The target was a UspA domain-containing protein from Kocuria, and the sequence used may be one domain of it. The binder was a minibinder of 87 residues. Structures and outcomes alike were computed by a prediction model, and the effects described may not hold for real binding.

Target sequence: MSDIPIETPTGDRIIVGVDGSDHSKEALREAARLAQALDAPLEAIACWQDPALYATSYGYIPELDPEAFQSDARRMLQETLQEVFGETRPARLTTRLLRGRAAELLVEESRSARMLVVGARGVGGVLGMILGSVSSALVSHAHCPVLVVRR

Starting design: SKREELREAAKEALEEIKEIIEDLEEKDELPVPNPDTVLSVVEQLFEEIADDDADVDILVSWPLKSPGGPDYLHLRLSGDEFYLEVR

Backbone model:
């Protein structure tokens, strides 16, 4: 899988990162409202990692199927979309699965996005908002405006 | 009314943000990419607060261009308060 986007689409899309957490579900809701208000397409991106990273860390290769990790991410994304939107999905909603670390991948995707939306989580903060590792990386390195949502 | 008071506060905050963005653009030391997009997002969020959605807690991070690399304009909206800083 390339670390460089193949052919970046237009810079018109609103991107939202989805990891199945309650924070990412809130981010998805706000991203949909934003995309509708701006008359922009919405792309929901979920990231998954190759289990080979665990093998090199532990010095052995567990009985892990990479396709199972991808399938789990796909299932998580679809379940999240069903929970948040039910039968009324945004008209121009698309989805993507990307292989790699979410922080790095979403920073790269920000080069071709109009705006990027993520949920907050974890420790640390900006102006008193506690941020997770992904949202912290984005507020420091993204190439487009970033909206961080916390409820 | 409480709703009218929130709309006035949001309008004043939005005007302050617009002035900061315009000043940054005029100085050309920190040009602001895509200002209309971020202003539209901020305006929509303030309208939601004005409709008594006071549970909104969001951070907008807007990359600026600067001589040593990008600085960021950070805006936090939390209830009926906003906070703004560069870097």

In the starting model, the binder met the target through its second helix and a three-stranded sheet. Strand 1 of the binder ran beside the target strand spanning Val146 to Arg151, and binder residues Asp57, Leu59 and Ser61 formed backbone-to-backbone hydrogen bonds with target Arg150, Val148 and Val146. Binder helix 2 lay over a target helix: Val41 touched target Leu34 and Met115, Gln44 touched Ala37, and Glu48 formed a salt bridge with Arg33. On strand 2, the side chains of Tyr72 and Arg76 hydrogen-bonded to target backbone, Tyr72 around Ser140 to Ala142 and Arg76 at Leu127 and Gly128. Each candidate below carried one or two mutations and was compared with the incumbent, the best design at that point. The starting design was the first incumbent.

## Candidate 1: glutamine 44 to alanine

For the glutamine 44 to alanine variant, the predicted strength of binding persisted at about the same level, and the incumbent was retained. Gln44, on binder helix 2, had rested against target Ala37. Ala44 kept only slight contact with Leu34, Ala37 and Leu38, and nearby Val38 lost its contact with target Pro145. The glutamine probably contributed little, since its polar end had no hydrogen-bonding partner on the target in the model.

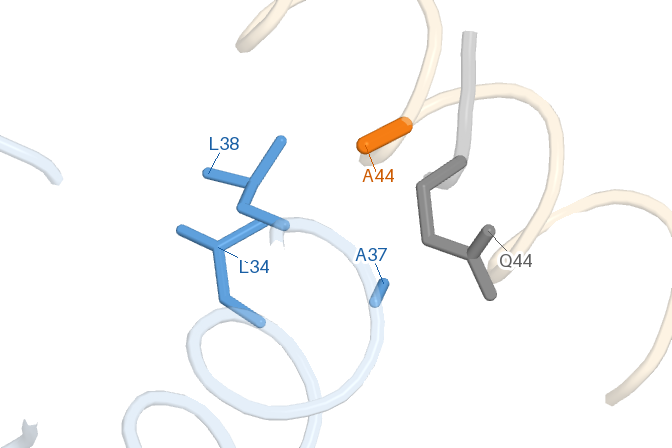
Glutamine 44 to alanine, with the old side chain in gray, the new one in orange, and target residues Leu34, Ala37 and Leu38 in blue. The close-ups each come from a single predicted structure, whose polar contacts are dashed; the text goes by what most predictions agree on, which may be fewer bonds.

## Candidate 2: leucine 75 to glycine and glutamate 85 to lysine

All told, the variant with leucine 75 to glycine and glutamate 85 to lysine was predicted to bind the target far more weakly, and it was dropped. Leu75 on strand 2 had only grazed target Leu127, while Glu85 on strand 3 had packed against that same leucine. Neither new residue was placed with confidence, so the contacts could not explain the loss. Glycine is flexible and poorly suited to strands, which may have contributed, but the two mutations were not separated.

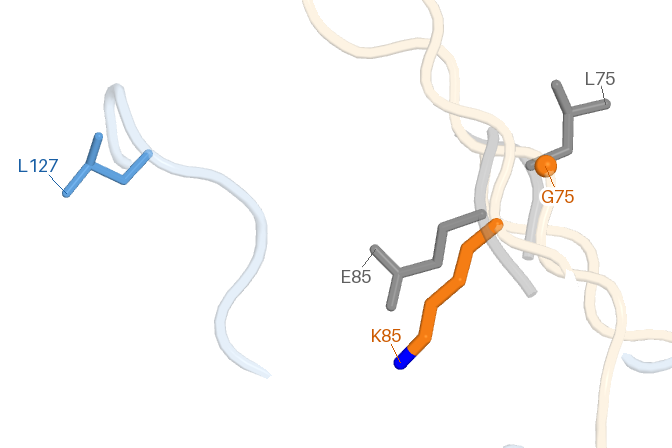
Leucine 75 to glycine and glutamate 85 to lysine, near target Leu127.

## Candidate 3: aspartate 55 to tryptophan and proline 63 to lysine

Versus the incumbent, aspartate 55 to tryptophan with proline 63 to lysine was predicted to bind far worse, and the incumbent stood. Asp55, in the loop before strand 1, had lightly touched target Arg151. Pro63, at the far end of that strand, had packed against His143, Cys144 and Pro145. The model gave no reliable position for either replacement. One plausible factor was the loss of a negative charge near Arg151, though the share of each mutation remained unknown.

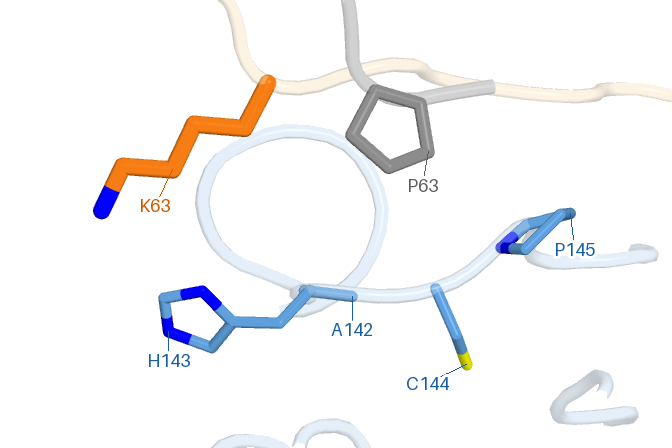
Proline 63 to lysine, near target Ala142, His143, Cys144 and Pro145.

## Candidate 4: serine 40 to leucine and serine 61 to asparagine

With serine 40 to leucine and serine 61 to asparagine swapped in, the binder ended up a weaker one by prediction, and the incumbent was kept. Ser40 on helix 2 had made slight contact with target Leu38. Ser61 on strand 1 had touched Val139, and its side chain had hydrogen-bonded to that residue's backbone. The new side chains could not be placed with confidence. Asparagine, bulkier than serine and still polar, may have suited the surroundings of Val139 poorly, but the pair was tested only together.

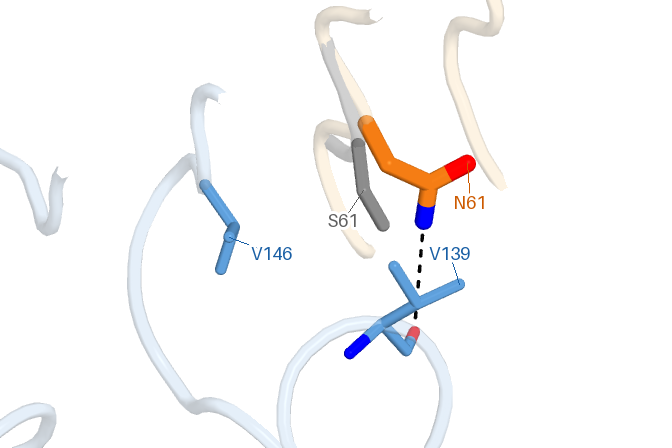
Serine 61 to asparagine, near target Val139 and Val146.

## Candidate 5: serine 61 to isoleucine and tyrosine 83 to glutamate

With the incumbent as the baseline, serine 61 to isoleucine with tyrosine 83 to glutamate was predicted to keep affinity for the target at about the same level, so it did not replace the incumbent. Ile61 gave up the serine's side-chain hydrogen bond but packed on both Val139 and Val148, and the backbone pairing with Val146 survived. On strand 3, Tyr83 had skimmed target Leu127, and Glu83 made no steady contact. Nonpolar packing at position 61 may have offset the lost hydrogen bond.

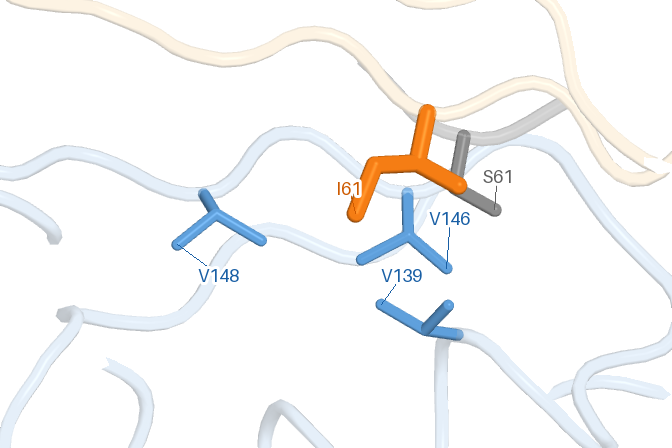
Serine 61 to isoleucine, near target Val139, Val146 and Val148.

## Candidate 6: isoleucine 58 to tyrosine and leucine 59 to isoleucine

For the variant with isoleucine 58 to tyrosine and leucine 59 to isoleucine, the strength of binding was predicted to persist, roughly unchanged, and the incumbent remained. Both positions lie on strand 1. Ile58 had packed on target Leu147, whereas Tyr58 also reached Val149 and Glu30, with a hydrogen bond to the glutamate. Ile59 kept its backbone bond to Val148 but lost the leucine's packing on Val126, Met129 and Val148. These gains and losses may have balanced, although the model did not separate them.

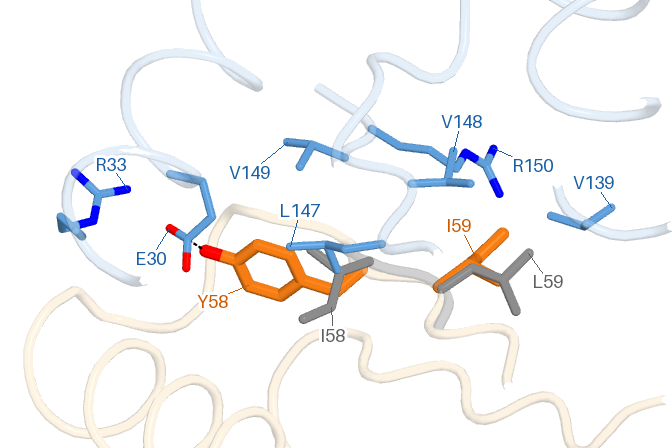
Isoleucine 58 to tyrosine and leucine 59 to isoleucine, near target Glu30, Arg33, Val139, Leu147, Val148, Val149 and Arg150.

## Candidate 7: aspartate 57 to leucine

All told, the aspartate 57 to leucine variant was predicted to bind the target far more weakly, and it was not carried forward. Asp57, at the start of strand 1, had packed against target Arg150 and shared a backbone hydrogen bond with it. No confident placement was found for Leu57. The likely cause was charge: leucine cannot offer the positively charged Arg150 the negative partner that aspartate does.

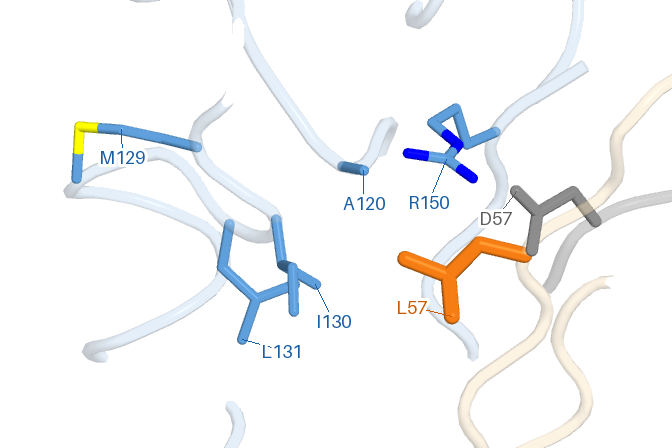
Aspartate 57 to leucine, near target Ala120, Met129, Ile130, Leu131 and Arg150.

## Candidate 8: serine 61 to methionine and tyrosine 72 to leucine

Versus the incumbent, serine 61 to methionine with tyrosine 72 to leucine was predicted to bind worse, and the incumbent held its place. Tyr72 on strand 2 had used its side chain to hydrogen-bond to the backbone of target Ser140, His141 and Ala142. Leucine has no hydroxyl group and could not make such bonds, which may account for part of the loss. Neither new side chain had a dependable position, and the effect of Met61 was not isolated.

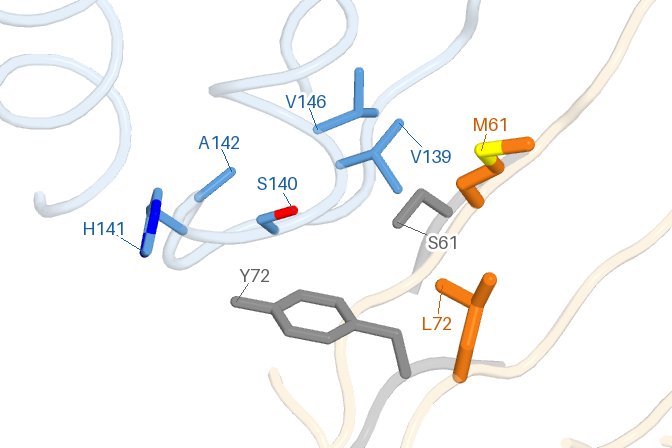
Serine 61 to methionine and tyrosine 72 to leucine, near target Val139, Ser140, His141, Ala142 and Val146.

## Candidate 9: proline 33 to arginine and isoleucine 58 to valine

With proline 33 to arginine and isoleucine 58 to valine swapped in, the binder ended up a stronger one by prediction, and this design became the new incumbent. Pro33, in the loop before helix 2, had made no steady contact. The Arg33 side chain hydrogen-bonded to the backbone of target Arg111 and His143. Val58 kept the contact with Leu147 and added Val149, while binder Asp57 gained contact with Arg151. The new hydrogen bonds offered a plausible reason, but the two mutations arrived together.

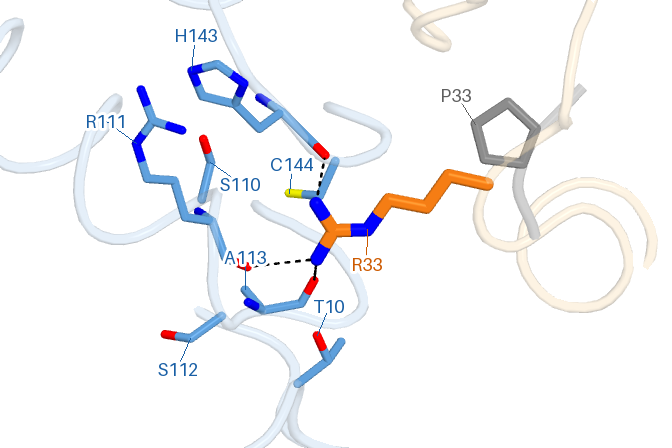
Proline 33 to arginine, near target Thr10, Ser110, Arg111, Ser112, Ala113, His143 and Cys144.

## Candidate 10: aspartate 55 to leucine

With the new incumbent as the baseline, aspartate 55 to leucine was predicted to lower affinity for the target, and it was set aside. In this incumbent, Asp55 formed a salt bridge with target Arg151 and a further hydrogen bond to it through its own backbone. Leu55 made no steady contact, and neighboring Asp57 also lost its hold on Arg151. Losing the negative charge opposite an arginine probably explained the decline, despite a new contact between binder Leu45 and target Leu147.

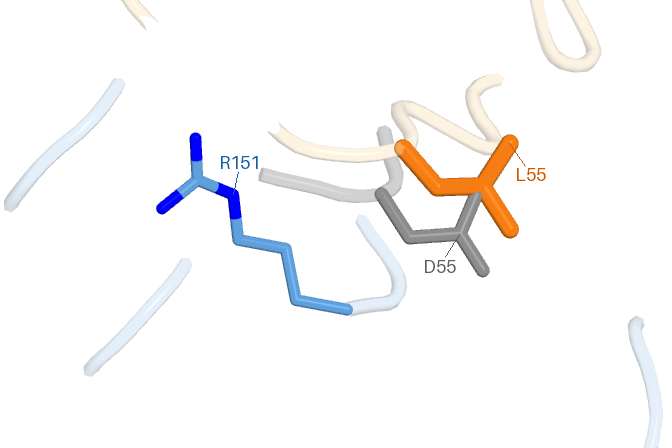
Aspartate 55 to leucine, near target Arg151.

## Candidate 11: leucine 59 to isoleucine

For the leucine 59 to isoleucine variant, the predicted strength of binding shrank by a large margin, and the incumbent stayed. Ile59 kept the backbone hydrogen bond to target Val148 and even packed against that residue. Elsewhere, the Asp55 salt bridge with Arg151 disappeared, as did Asp57's contacts with the same arginine. Those losses may have mattered, but why so mild a change should cause them was not evident from the contacts. The same mutation had been neutral alongside Tyr58 in the earlier background.

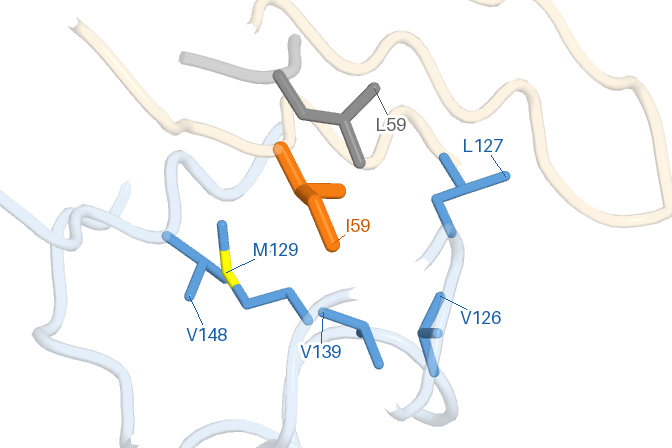
Leucine 59 to isoleucine, near target Val126, Leu127, Met129, Val139 and Val148.

## Candidate 12: asparagine 34 to aspartate and proline 63 to alanine

All told, the variant with asparagine 34 to aspartate and proline 63 to alanine was predicted to bind the target far more weakly, and the incumbent was unchanged. The side chain of Asn34, in the loop before helix 2, had hydrogen-bonded to the backbone of target Arg114, and the residue had also touched Pro145. Pro63 had packed on His143 and Cys144. Neither replacement was confidently placed. Alanine's smaller nonpolar surface may have cost some packing, but the contribution of Asp34 could not be told apart.

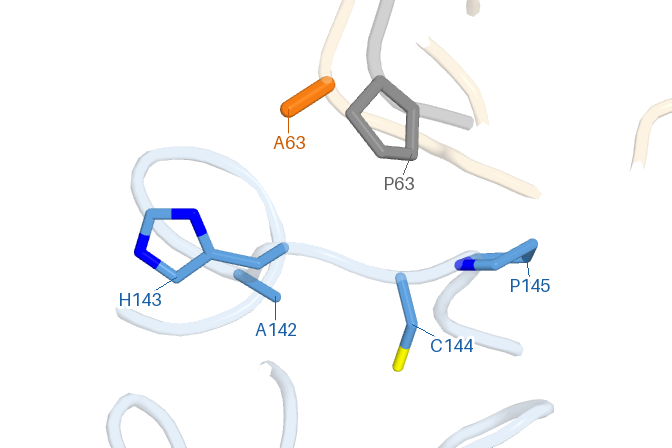
Proline 63 to alanine, near target Ala142, His143, Cys144 and Pro145.

## Candidate 13: aspartate 57 to glutamine

Versus the incumbent, aspartate 57 to glutamine was predicted to bind far worse, and it was not adopted. Asp57 had met both target Arg150 and Arg151. Gln57 kept its backbone pairing with Arg150 and added a side-chain hydrogen bond to it, yet contact with Arg151 vanished, along with the nearby Asp55 salt bridge. Glutamine is polar but uncharged, so the missing negative charge was the likeliest reason, in line with the earlier leucine variant.

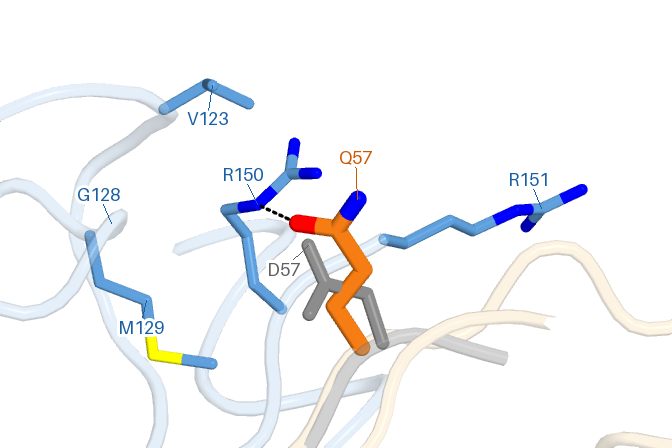
Aspartate 57 to glutamine, near target Val123, Gly128, Met129, Arg150 and Arg151.

## Candidate 14: leucine 45 to lysine and aspartate 55 to leucine

With leucine 45 to lysine and aspartate 55 to leucine swapped in, the binder ended up a far weaker one by prediction, and the incumbent was retained. Leu45 on helix 2 had packed on target Glu30. Lys45 formed a salt bridge with that glutamate but also sat close to the positively charged target Arg33. Leu55 again lost the salt bridge with Arg151. Because Leu55 alone had given a smaller decline, Lys45 probably brought no benefit, perhaps because of the repulsion from Arg33.

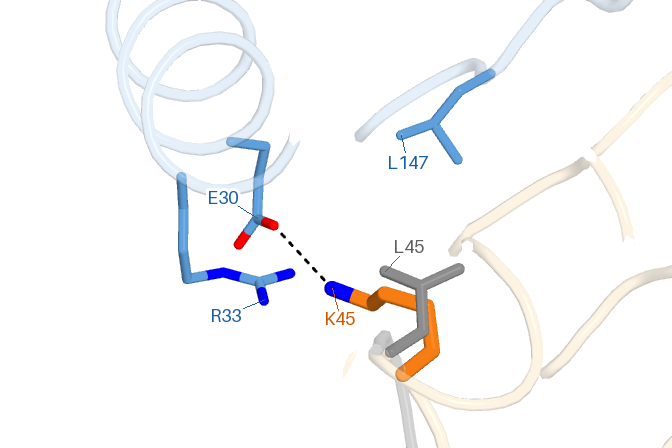
Leucine 45 to lysine, near target Glu30, Arg33 and Leu147.

## Candidate 15: leucine 59 to tryptophan

With the incumbent as the baseline, leucine 59 to tryptophan was predicted to lower affinity for the target by a wide margin, and it was rejected. Trp59 preserved the backbone hydrogen bond with target Val148 and gained packing on Leu131, while Asp57 lost its packing on Arg151. The much larger aromatic ring may have disturbed its surroundings, though the listed contacts did not account for so large a drop.

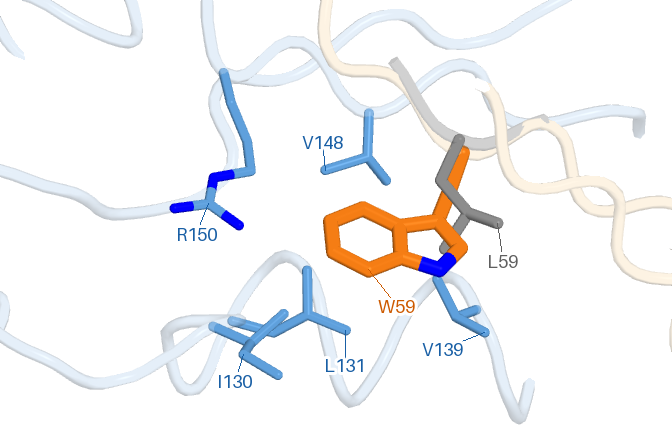
Leucine 59 to tryptophan, near target Ile130, Leu131, Val139, Val148 and Arg150.

## Candidate 16: arginine 33 to glutamine

For the arginine 33 to glutamine variant, the predicted strength of binding shrank, and the arginine was kept. Gln33 lost the side-chain hydrogen bonds to the backbone of target Arg111 and His143, leaving only light contact with His143 and Pro145. The Asp55 salt bridge with Arg151 was lost as well. Glutamine's shorter side chain probably could not keep the arginine's bonds. The result favored arginine over glutamine here, but did not test it against the original proline.

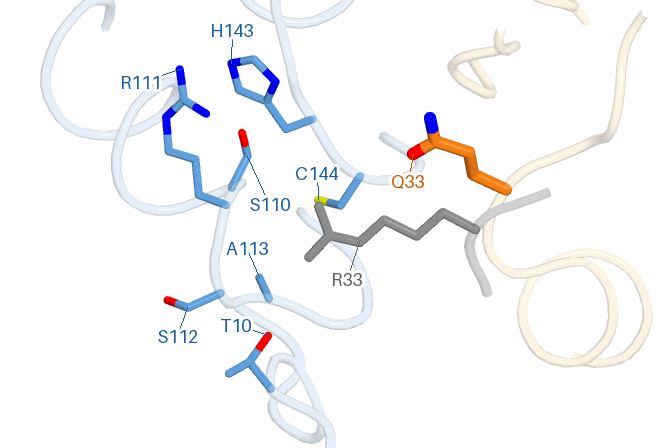
Arginine 33 to glutamine, near target Thr10, Ser110, Arg111, Ser112, Ala113, His143 and Cys144.

## Candidate 17: valine 60 to leucine

All told, the valine 60 to leucine variant was predicted to bind the target more strongly, and it became the incumbent. Val60, in the middle of strand 1, had only brushed target Val146 and Leu147, whereas Leu60 packed firmly on Leu147. Leucine's larger nonpolar side chain probably supplied the extra contact. This outweighed the loss of two others in the model, Leu45 with Glu30 and Tyr72 with Ser140.

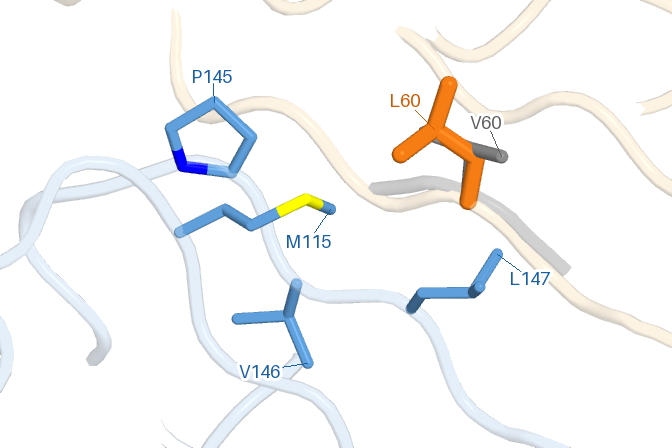
Valine 60 to leucine, near target Met115, Pro145, Val146 and Leu147.

## Candidate 18: serine 61 to valine and phenylalanine 82 to valine

Versus the incumbent, serine 61 to valine with phenylalanine 82 to valine was predicted to bind better, and it took over as the incumbent. Val61 kept the packing on target Val139 and the backbone hydrogen bond with Val146. Position 82, on strand 3, made no steady target contact before or after. A nonpolar side chain plausibly suited the site beside Val139 better than serine, but the two mutations were not tested apart.

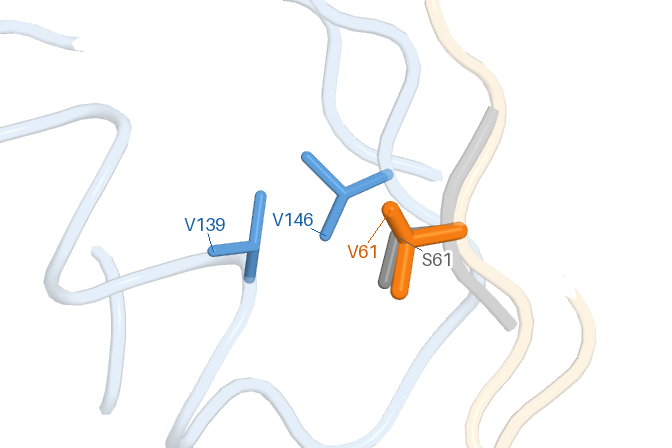
Serine 61 to valine, near target Val139 and Val146.

## Final design

The last candidate was the overall best, and was predicted to bind far more strongly than the starting design. It differed by five mutations: Arg33, Val58, Leu60, Val61 and Val82.

Final design: SKREELREAAKEALEEIKEIIEDLEEKDELPVRNPDTVLSVVEQLFEEIADDDADVDVLLVWPLKSPGGPDYLHLRLSGDEVYLEVR

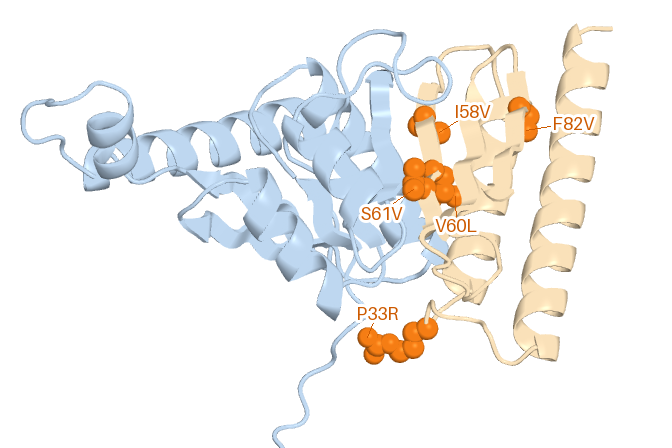
The whole final complex, with the target in pale blue, the binder in pale orange, and the side chains that differ from the start as orange spheres.

## What this target wants from a binder

The predictions favored a binder strand paired with target residues Val146 to Arg151. At its start, they called for negative charge facing Arg150 and Arg151. Position 57 needed aspartate, since leucine and glutamine were each far worse alone. Aspartate was also preferred at position 55, where leucine alone was worse.

Along that strand, nonpolar side chains of fitting size were favored. Leucine at position 60 was supported by a mutation tested alone. Leucine at 59 was preferred in the improved background, where isoleucine and tryptophan were both far worse. Valine at 58 and 61 appeared in improved designs, but always with a second mutation. At 61, isoleucine was tolerated in one pair, while asparagine and methionine appeared in weaker ones. Proline 63 was best left alone, with the caution that both of its replacements were tested in pairs.

Beyond the strand, arginine at position 33 was favored over glutamine for reaching the target backbone at Arg111 and His143. Tyrosine at 72 probably helped through its hydrogen bonds near Ser140, though its only replacement came in a pair. On helix 2, position 44 tolerated alanine, and position 45 seemed better nonpolar than positively charged near Arg33. The predictions therefore advised against removing negative charge beside Arg150 and Arg151, adding positive charge near Arg33, or forcing a bulky ring into position 59.